# Shaping a minibinder for a bacterial FAD:protein FMN transferase

The target, a bacterial FAD:protein FMN transferase: MTEPPQETCFVNSNCSSFDGMKRFSHEAMATTFEVIIVHEDERYASQAAVAAFDEVDRLERELSRFIENSDVARINSQPANQPLQLGLDTFECLKIAVRMYGQTNGAFDITIGSLLKCWRNDDGSPREPSPKEIDLARLHTGTNLLQLDEAEHTVKLSAPVQIDLGGIGKGYAVDCVAELLRDWSIDVALISGGYSSVLALDAPVARASRPRIEQGRDGLATARMASPQKGWPLTMTNPAGSKEVLARPFLKKAALSGSGVQKGGHIIDPRTIKPVGGRLAAWSSAPDAATADALSTAFMIMGLDEIRQYCSTHPNTLAMVILDKQDESKPQETILRFGAWEKLID

The starting binder, 94 residues long: MKEKLEKLFLSLTKEEIKEMLDALEEGMYNIEFFIEENIKKRFKLTEEEFEEVKDYLFNNPVYFGGGDSPNSFIGMSPPLVLKFMLKDAYEEKQ

Modelled complex:
Amino acid sequence: MTEPPQETCFVNSNCSSFDGMKRFSHEAMATTFEVIIVHEDERYASQAAVAAFDEVDRLERELSRFIENSDVARINSQPANQPLQLGLDTFECLKIAVRMYGQTNGAFDITIGSLLKCWRNDDGSPREPSPKEIDLARLHTGTNLLQLDEAEHTVKLSAPVQIDLGGIGKGYAVDCVAELLRDWSIDVALISGGYSSVLALDAPVARASRPRIEQGRDGLATARMASPQKGWPLTMTNPAGSKEVLARPFLKKAALSGSGVQKGGHIIDPRTIKPVGGRLAAWSSAPDAATADALSTAFMIMGLDEIRQYCSTHPNTLAMVILDKQDESKPQETILRFGAWEKLID
Amino acid sequence: MKEKLEKLFLSLTKEEIKEMLDALEEGMYNIEFFIEENIKKRFKLTEEEFEEVKDYLFNNPVYFGGGDSPNSFIGMSPPLVLKFMLKDAYEEKQ
């Protein structure tokens, strides 16, 4: 019995369905960046991954507050009312930060560096600031202290600030990788910046097990049995000690990010200048990774009504939060979801 | 359980692993059916053994970056985990 020649790849009979999906990793920004690329040309995909990781390294040098002469370090040394020329990526990060500051009513605020130092020792342990320290930090807190000039790509400060891009830096780098991959005509990929920030491009299509070749207008085979494209299959896990799986979303053309309370620390609300509690973790989904990162940070602070309102006015935004227990009469942890999660979890 | 699944996959020939990878690509969005047909039935697992496999796959996430991080929020779900386990088994065979 003979089978049709199409069962074996005519041009390359050693081609297999095993090909096309490759995973690459790189250490940068104090974490591991990973890309999963689906592409028929393995060498091309490898070259794209190298180019992407070189871009992440470049971004780290520009955006890290700990690197001498980085743009962030320059901003943190800038006197008030003196314009400072920025690189394009730093300027774009600041534009996103200003937008997220406005959209979250100040809950996301990159200028919280002075507040963090008020409430935490250098080793990360808690401290209690004096009222004078708090008053001084308040004068140097507010993303509204930044005045951006689009035409010149400059920033001018109404007062000195300490910028911390920890809430958007990885997401921005993930977004830059996505743009680079698209420039290389790679449309099916998954990009992660550490364990808490992921962006999915297009998702792999489930392959039909024996496509019947039908000649259409363009001569292309049509696989009527292919499953609908759902997305990249991910898990969301409780970062608190249980590590339980909370959801298994399928992510496509969207980002997913998470934030939580670090050991021994607390979250500072830049709007009140005081610690806020009751929130163990938050996730956000948004169209881009920088936005998702910023929102997951803000959702640790924003009231539940604020989160609900945000998601109702931004239909491509999803939120999930874990509330700390209030007393012994309540469930250990309460999980709340906002937005159309059924689009990701079905 | 991870080691048990790895041993099961390594008991397959390279050709059988390729067949399972093809089936996984087809069943990526219907993963419970894939696991029943290609793991439970193929390896003739008892109901108890199969429940242990399911518990492992659905309740033990694999995080990006290759490790268990105390601050991990997002990981791979079973279709991706199985994909890379099978690819690793394929590469390990001579």
């Amino acid at each position: 019995m003979t089978e049709p020649p199409q069962e074996t790849c005519f041009v390359n009979s050693n081609c297999s369905s095993f090909d096309g999906m490759k995973r690459f990793s790189h250490e940068a920004m104090a974490t591991t960046f990973e890309v999963i690329i689906v592409h028929e040309d393995e060498r091309y995909a490898s070259q794209a991954a190298v180019a992407a990781f070189d871009e992440v390294d470049r971004l780290e040098r520009e955006l890290s507050r700990f690197i001498e002469n980085s743009d962030v370090a320059r901003i943190n040394s800038q006197p008030a009312n003196q314009p400072l020329q920025l690189g394009l990526d730093t300027f774009e990060c600041l534009k996103i930060a200003v937008r997220m500051y406005g959209q979250t009513n100040g809950a996301f605020d990159i200028t919280i560096g002075s507040l963090l130092k008020c409430w935490r020792n250098d080793d990360g342990s808690p401290r209690e600031p004096s009222p004078k320290e708090i008053d001084l930090a308040r004068l140097h807190t507010g993303t509204n202290l930044l005045q951006l000039d689009e035409a010149e790509h400059t920033v001018k400060l109404s007062a000195p600030v300490q910028i911390d891009l920890g809430g958007i830096g990885k997401g921005y780098a993930v977004d830059c990788v996505a743009e680079l991959l698209r420039d290389w005509s790679i449309d099916v990929a998954l990009i992660s910046g550490g364990y808490s920030s992921v962006l999915a491009l297009d998702a792999p299509v489930a392959r039909a097990s024996r496509p019947r070749i039908e000649q259409g207008r363009d001569g292309l085979a049509t696989a009527r049995m292919a499953s609908p494209q759902k997305g990249w299959p991910l898990t969301m896990t409780n970062p608190a000690g249980s590590k339980e799986v909370l959801a298994r979303p399928f992510l496509k053309k969207a980002a997913l990010s998470g934030s939580g309370v670090q050991k021994g620390g607390h979250i500072i609300d830049p709007r009140t200048i005081k610690p806020v509690g009751g929130r163990l973790a938050a996730w956000s989904s948004a169209p881009d990774a920088a936005t998702a990162d910023a929102l997951s940070t803000a959702f640790m602070i924003m009231g539940l009504d604020e989160i609900r309102q945000y998601c109702s006015t931004h239909p491509n935004t999803l939120a999930m939060v874990i509330l700390d227990k209030q007393d012994e009469s309540k469930p250990q942890e309460t999980i709340l979801r906002f937005g159309a999660w059924e689009k990701l979890i079905d | 359980m991870k080691e048990k699944l790895e041993k099961l996959f390594l008991s397959l020939t390279k050709e059988e692993i390729k067949e399972m990878l093809d089936a996984l690509e087809e069943g990526m969005y219907n993963i419970e059916f894939f696991i029943e047909e290609n793991i439970k039935k193929r390896f003739k697992l008892t109901e108890e053994e199969f429940e242990e496999v399911k518990d492992y796959l659905f309740n033990n996430p694999v995080y990006f970056g290759g490790g268990d991080s105390p601050n991990s929020f997002i990981g791979m779900s079973p279709p991706l985990v199985l994909k890379f386990m099978l690819k690793d088994a394929y590469e390990e065979k001579q």

The site is a patch of the target's strands and loops. A largely extended stretch of the binder lies along target residues Pro233 to Thr237 and beside Tyr195, while binder helices meet the region around Phe18 and Met21. Every structure and binding effect described here comes from computation, and none has been measured. Each candidate is built on, and compared with, the working design, meaning the best one so far.

## Ile74Leu

The binder's Ile74 pairs its backbone with the target's Tyr195 and rests against Ser196, Val198, Leu234, Leu256 and Ser257. Should I expect Ile74Leu to leave binding intact, or change it?

Change it, much for the worse, the prediction says. No reliable bound arrangement emerges, so the starting binder stays. Leucine is as large as isoleucine but branches farther from the backbone, which may suit both the strand and this mostly hydrophobic pocket less well.

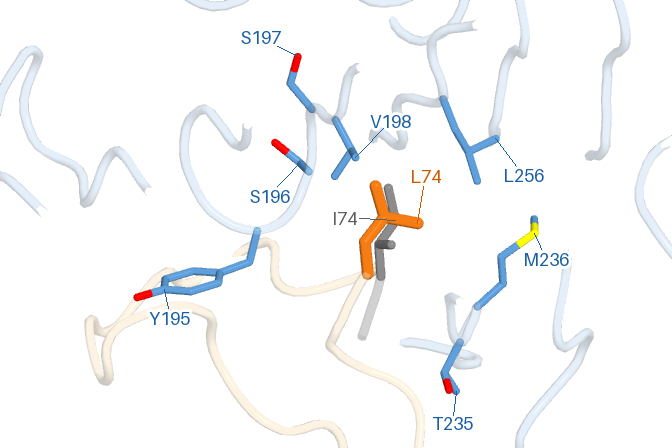
Ile74Leu, with the old side chain gray, the new one orange and target residues, including Tyr195, Val198 and Leu256, blue. In every panel, a dashed line is a polar contact in that particular model; the text counts only contacts that most of the models share.

## Gly66Asp

The binder's Gly66 sits in a loop and only grazes the target's Glu34. Could you tell me whether Gly66Asp improves affinity?

No, predicted affinity drops sharply, and the candidate cannot be placed on the target with confidence. The loop may need a backbone shape that glycine adopts easily, or the new negative charge may be unwelcome near Glu34.

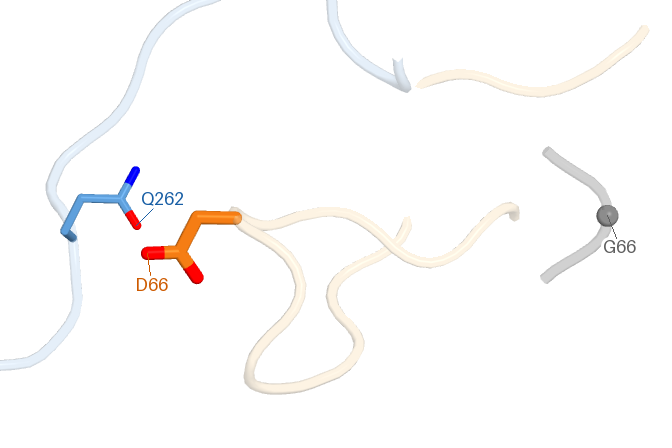
Gly66Asp, shown with the target's Gln262.

## Phe73Lys and Ile74Phe

The binder's Phe73, next to Ile74 and its pocket, makes backbone hydrogen bonds with the target's Tyr195, Thr237 and Trp283. It also lies against Ser196, Pro239 and Gly258 to Gly260. Verdict on Phe73Lys with Ile74Phe?

Highly detrimental in the model, with no dependable complex. One replacement puts a charge where a ring was packed, and the other puts a bulky ring in isoleucine's place. Either could be responsible.

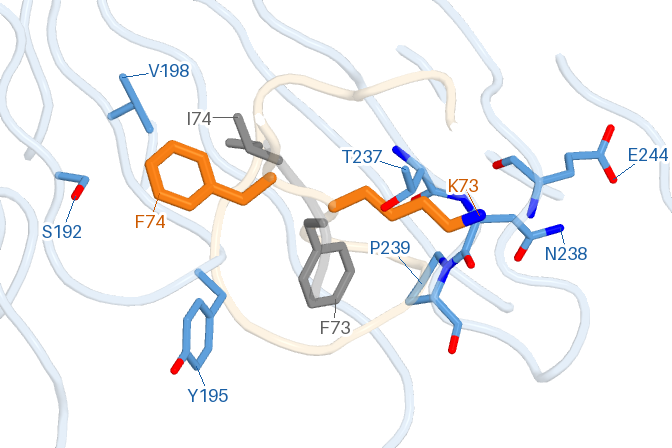
Phe73Lys and Ile74Phe among target residues including Tyr195, Val198, Thr237 and Pro239.

## Ser69Asn and Leu80Met

The binder's Ser69 touches the target's Tyr195 and hydrogen-bonds through its backbone to Lys243. Leu80, in a binder helix, leans on the target's Trp232 and Pro233. Do Ser69Asn and Leu80Met leave binding intact, or change it?

They are predicted to weaken it, and are dropped. Both new side chains keep the old packing partners, but the bond to Lys243 disappears, and the binder's Met28 leaves the target's Pro204. These losses may matter, though neither replacement can be singled out.

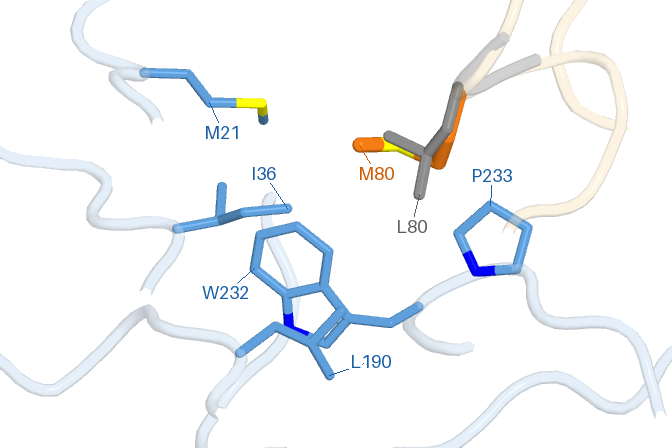
Leu80Met, with target residues including Met21, Trp232 and Pro233.

## Gly75Ala

Gly75, in the binder's short strand, hydrogen-bonds through its backbone to the target's Thr235. Does Gly75Ala improve affinity?

Yes, computed affinity improves, and this becomes the working design. Ala75 keeps the backbone pairing with Thr235. The binder's Tyr63 gains a hydrogen bond to the target's Thr237 and Met76 reaches Arg23, although Glu25 loses its salt bridge to Arg207 and Pro61 loses some packing. Alanine restricts the backbone more than glycine does, so it may steady the strand while adding little bulk.

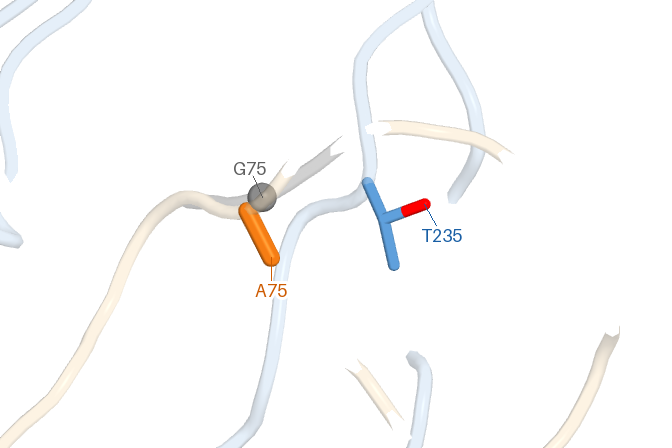
Gly75Ala beside the target's Thr235.

## Ala75Leu

The binder's new Ala75 pairs with the backbone of the target's Thr235. What is the verdict on Ala75Leu?

Severely detrimental, by prediction, with no credible binding geometry. Alanine stays. There is probably room for a methyl group here, but too little for leucine if the two backbones are to remain paired.

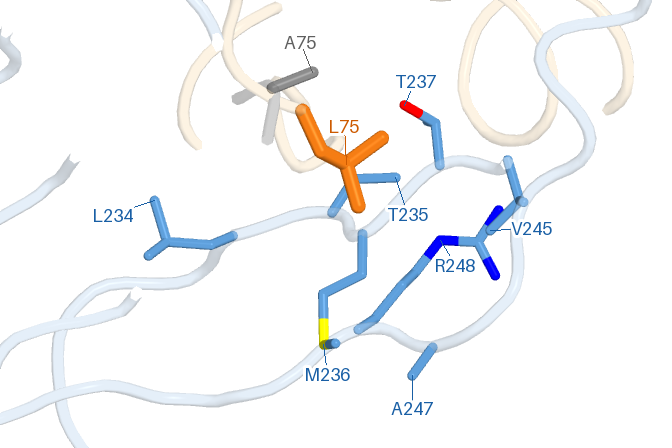
Ala75Leu, with target residues including Thr235, Thr237 and Val245.

## Ser72Gly and Lys87Gln

The binder's Ser72 touches the target's Tyr195 and makes a backbone hydrogen bond to Thr237. Its Lys87 forms a salt bridge with the target's Asp19 and bonds to the backbone of Met21. Should I expect Ser72Gly with Lys87Gln to change binding?

Yes, for the better, according to the model, and both join Ala75 in the working design. Gly72 keeps the Thr237 bond, while Gln87 merely brushes the target's Lys22. The binder's Leu24 and Glu25 now meet the target's Phe18, and Tyr90 leaves it. Glycine may ease the loop's turn, or the helices may settle better, but the contacts offer no clear explanation and the credit belongs to the pair.

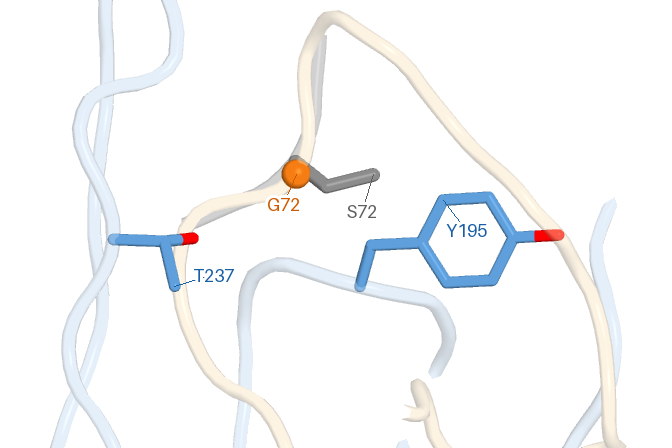
Ser72Gly near the target's Tyr195 and Thr237.

## Ser77Thr

The binder's Ser77 nestles against the target's Pro233 and Leu234, hydrogen-bonding to both backbones and to Thr235. Would Ser77Thr improve affinity?

No, modelled affinity drops, so serine stays. Thr77 still touches Pro233 and Leu234 and bonds to the former, but the bonds to Leu234 and Thr235 are gone. The binder's Pro79 also loses Pro233. The added methyl group probably keeps the hydroxyl from sitting where serine's does.

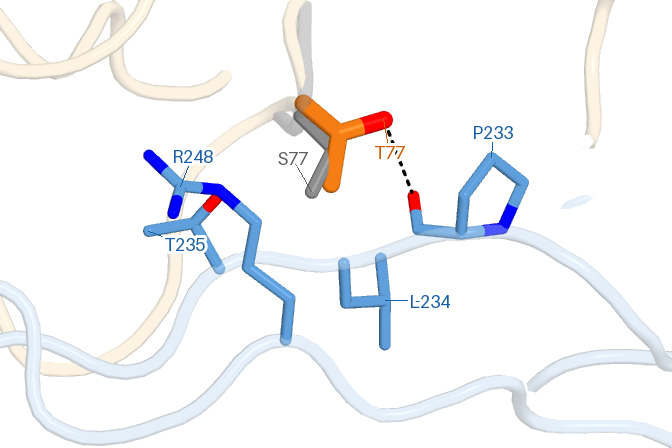
Ser77Thr, with the target's Pro233, Leu234, Thr235 and Arg248.

## Gly27Glu and Phe84Tyr

The binder's Gly27 has no lasting contact with the target, while its Phe84 lies against the target's Met21, Arg23 and Ile36. Verdict on Gly27Glu with Phe84Tyr?

Detrimental, as computed, and neither is kept. Glu27 finds no steady partner, and Tyr84 retains Arg23 and Ile36 but loses Met21. That makes the tyrosine a suspect, though this pair alone cannot establish it.

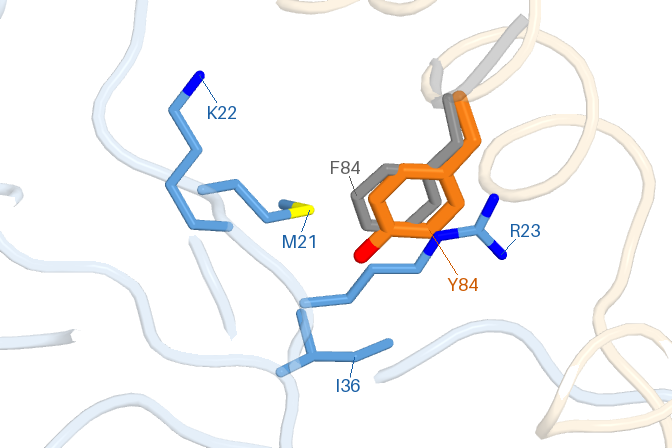
Phe84Tyr, with the target's Met21, Lys22, Arg23 and Ile36.

## Ser69Lys and Met76Leu

The binder's Ser69 now touches only the target's Tyr195, and its Met76 makes a backbone hydrogen bond to Thr235. Will Ser69Lys with Met76Leu leave binding intact, or change it?

Predicted binding is left about the same, and the working design stands. Both contacts survive. The binder's Leu80 gains the target's Met21, while Phe64 loses Leu234. A bond made by the backbone can outlast a change of side chain, which may explain the tolerance at position 76.

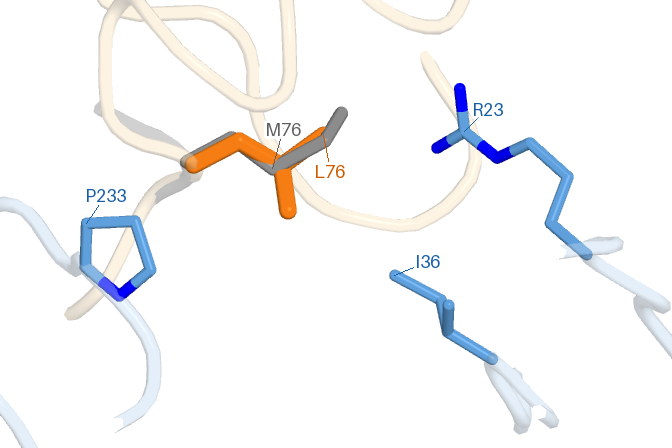
Met76Leu near the target's Arg23, Ile36 and Pro233.

## Phe73His and Ile74Gln

The binder's Phe73 still packs by the target's Pro239 and Trp283, and Ile74 by Val198, Leu234 and Leu256. Does Phe73His with Ile74Gln improve affinity?

No, expected affinity falls steeply, and no convincing complex forms. Both replacements bring polar groups into closely packed positions, where they would probably shed water without finding good partners. Their separate effects are unknown.

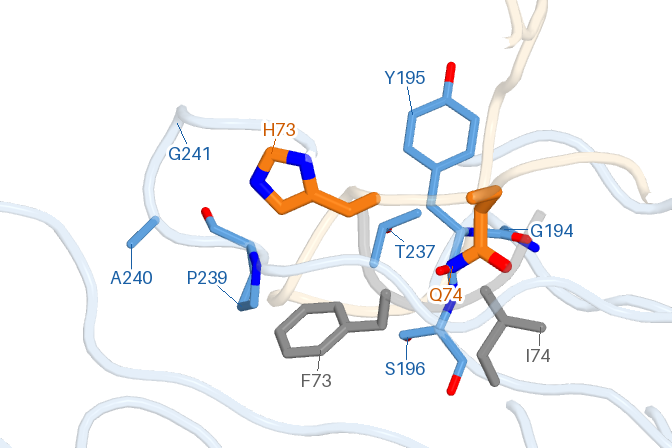
Phe73His and Ile74Gln, with target residues including Tyr195, Ser196, Thr237 and Pro239.

## Asp22Glu

The binder's Asp22 sits near the target's Asp19, which is also negatively charged. What is the verdict on Asp22Glu?

Roughly neutral in the prediction, so aspartate stays. The longer Glu22 forms a salt bridge with the target's Arg207. However, the binder's Lys18 loses its bridge to Asp19, and Glu25 loses a hydrogen bond to the backbone of the target's Phe18. The gain and the losses may cancel.

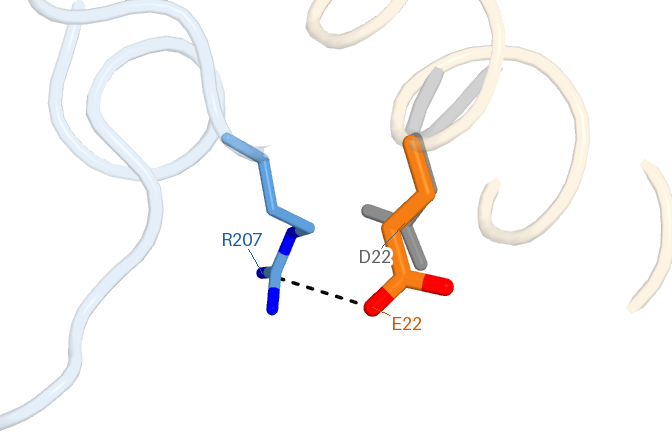
Asp22Glu beside the target's Arg207.

## Phe84Tyr

The binder's Phe84 rests on the target's Met21, Arg23 and Ile36. Should I expect Phe84Tyr on its own to leave binding intact, or change it?

Change it, greatly for the worse, in the model, and it is set aside. Tyr84 again loses Met21, the binder shifts on the target, and its Glu25 lets go of Phe18. The added hydroxyl seems to fit this patch poorly. The contacts do not explain why the loss is milder alongside Gly27Glu.

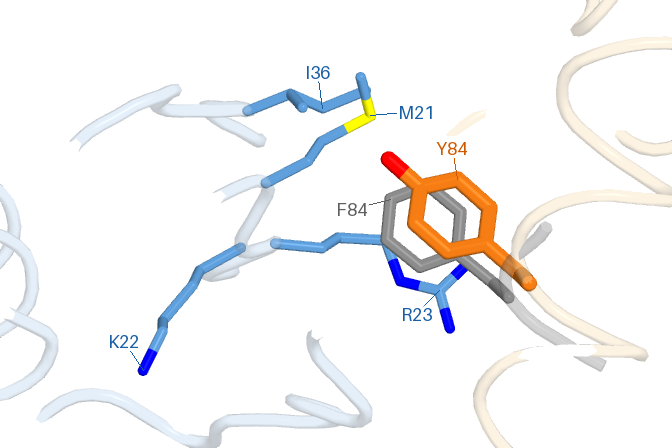
Phe84Tyr alone, with the target's Met21, Lys22, Arg23 and Ile36.

## Phe84Met

The ring of the binder's Phe84 spans the target's Met21, Arg23 and Ile36. Could you tell me whether Phe84Met improves affinity?

No, predicted affinity drops, and phenylalanine stays. Met84 keeps Met21 and Arg23 but misses Ile36, and contacts around the target's Phe18 rearrange. Tyrosine and methionine each lose one end of the patch, suggesting that a plain ring covers it best.

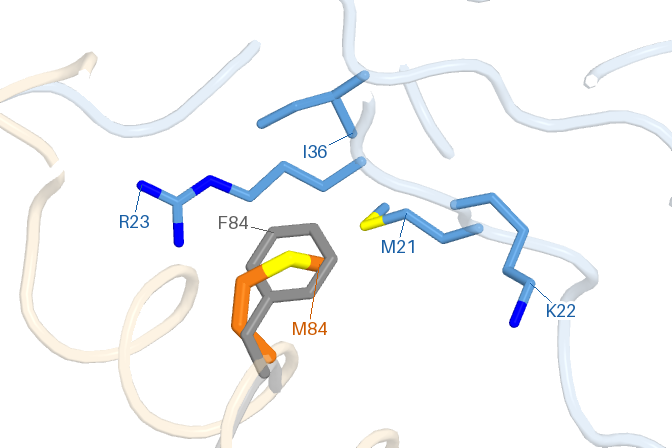
Phe84Met, with the target's Met21, Lys22, Arg23 and Ile36.

## What this target wants

The best design overall carries Ser72Gly, Gly75Ala and Lys87Gln. It is predicted to bind far better than the starting binder, with a confidently modelled interface.

Its sequence: MKEKLEKLFLSLTKEEIKEMLDALEEGMYNIEFFIEENIKKRFKLTEEEFEEVKDYLFNNPVYFGGGDSPNGFIAMSPPLVLKFMLQDAYEEKQ

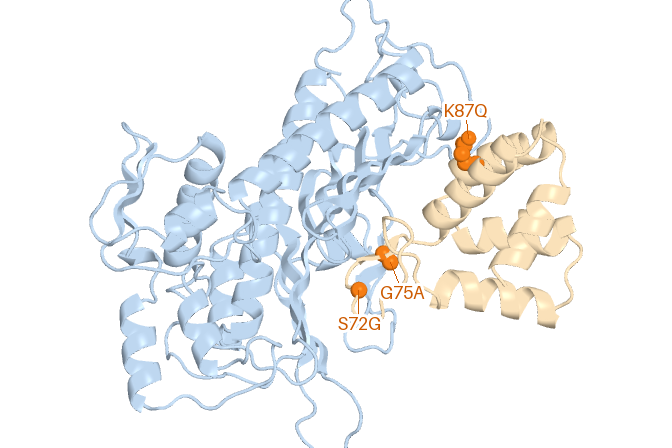
The whole final complex, with the target pale blue, the binder pale orange and side chains that differ from the start as orange spheres.

The predictions favor an interface built on binder residues 73 to 77, whose backbone bonds to the target's Tyr195, Pro233, Thr235 and Thr237. They favor hydrophobic Phe73 and the specific shape of Ile74, a methyl group at 75, and serine's small hydroxyl side chain at 77. Around this core they favor glycine at 66, Gly72 together with Gln87, and phenylalanine at 84 to span the target's Met21 and Ile36. Binder positions 22, 69 and 76 tolerate some change, though Ser69Asn with Leu80Met fares worse.

The predictions weigh against polar or bulky replacements of the 73–74 pair, leucine at 74 or 75, aspartate at 66, threonine at 77, and tyrosine or methionine at 84. In these models, a close fit along the paired backbones appears to count for more than an individual salt bridge at the edge.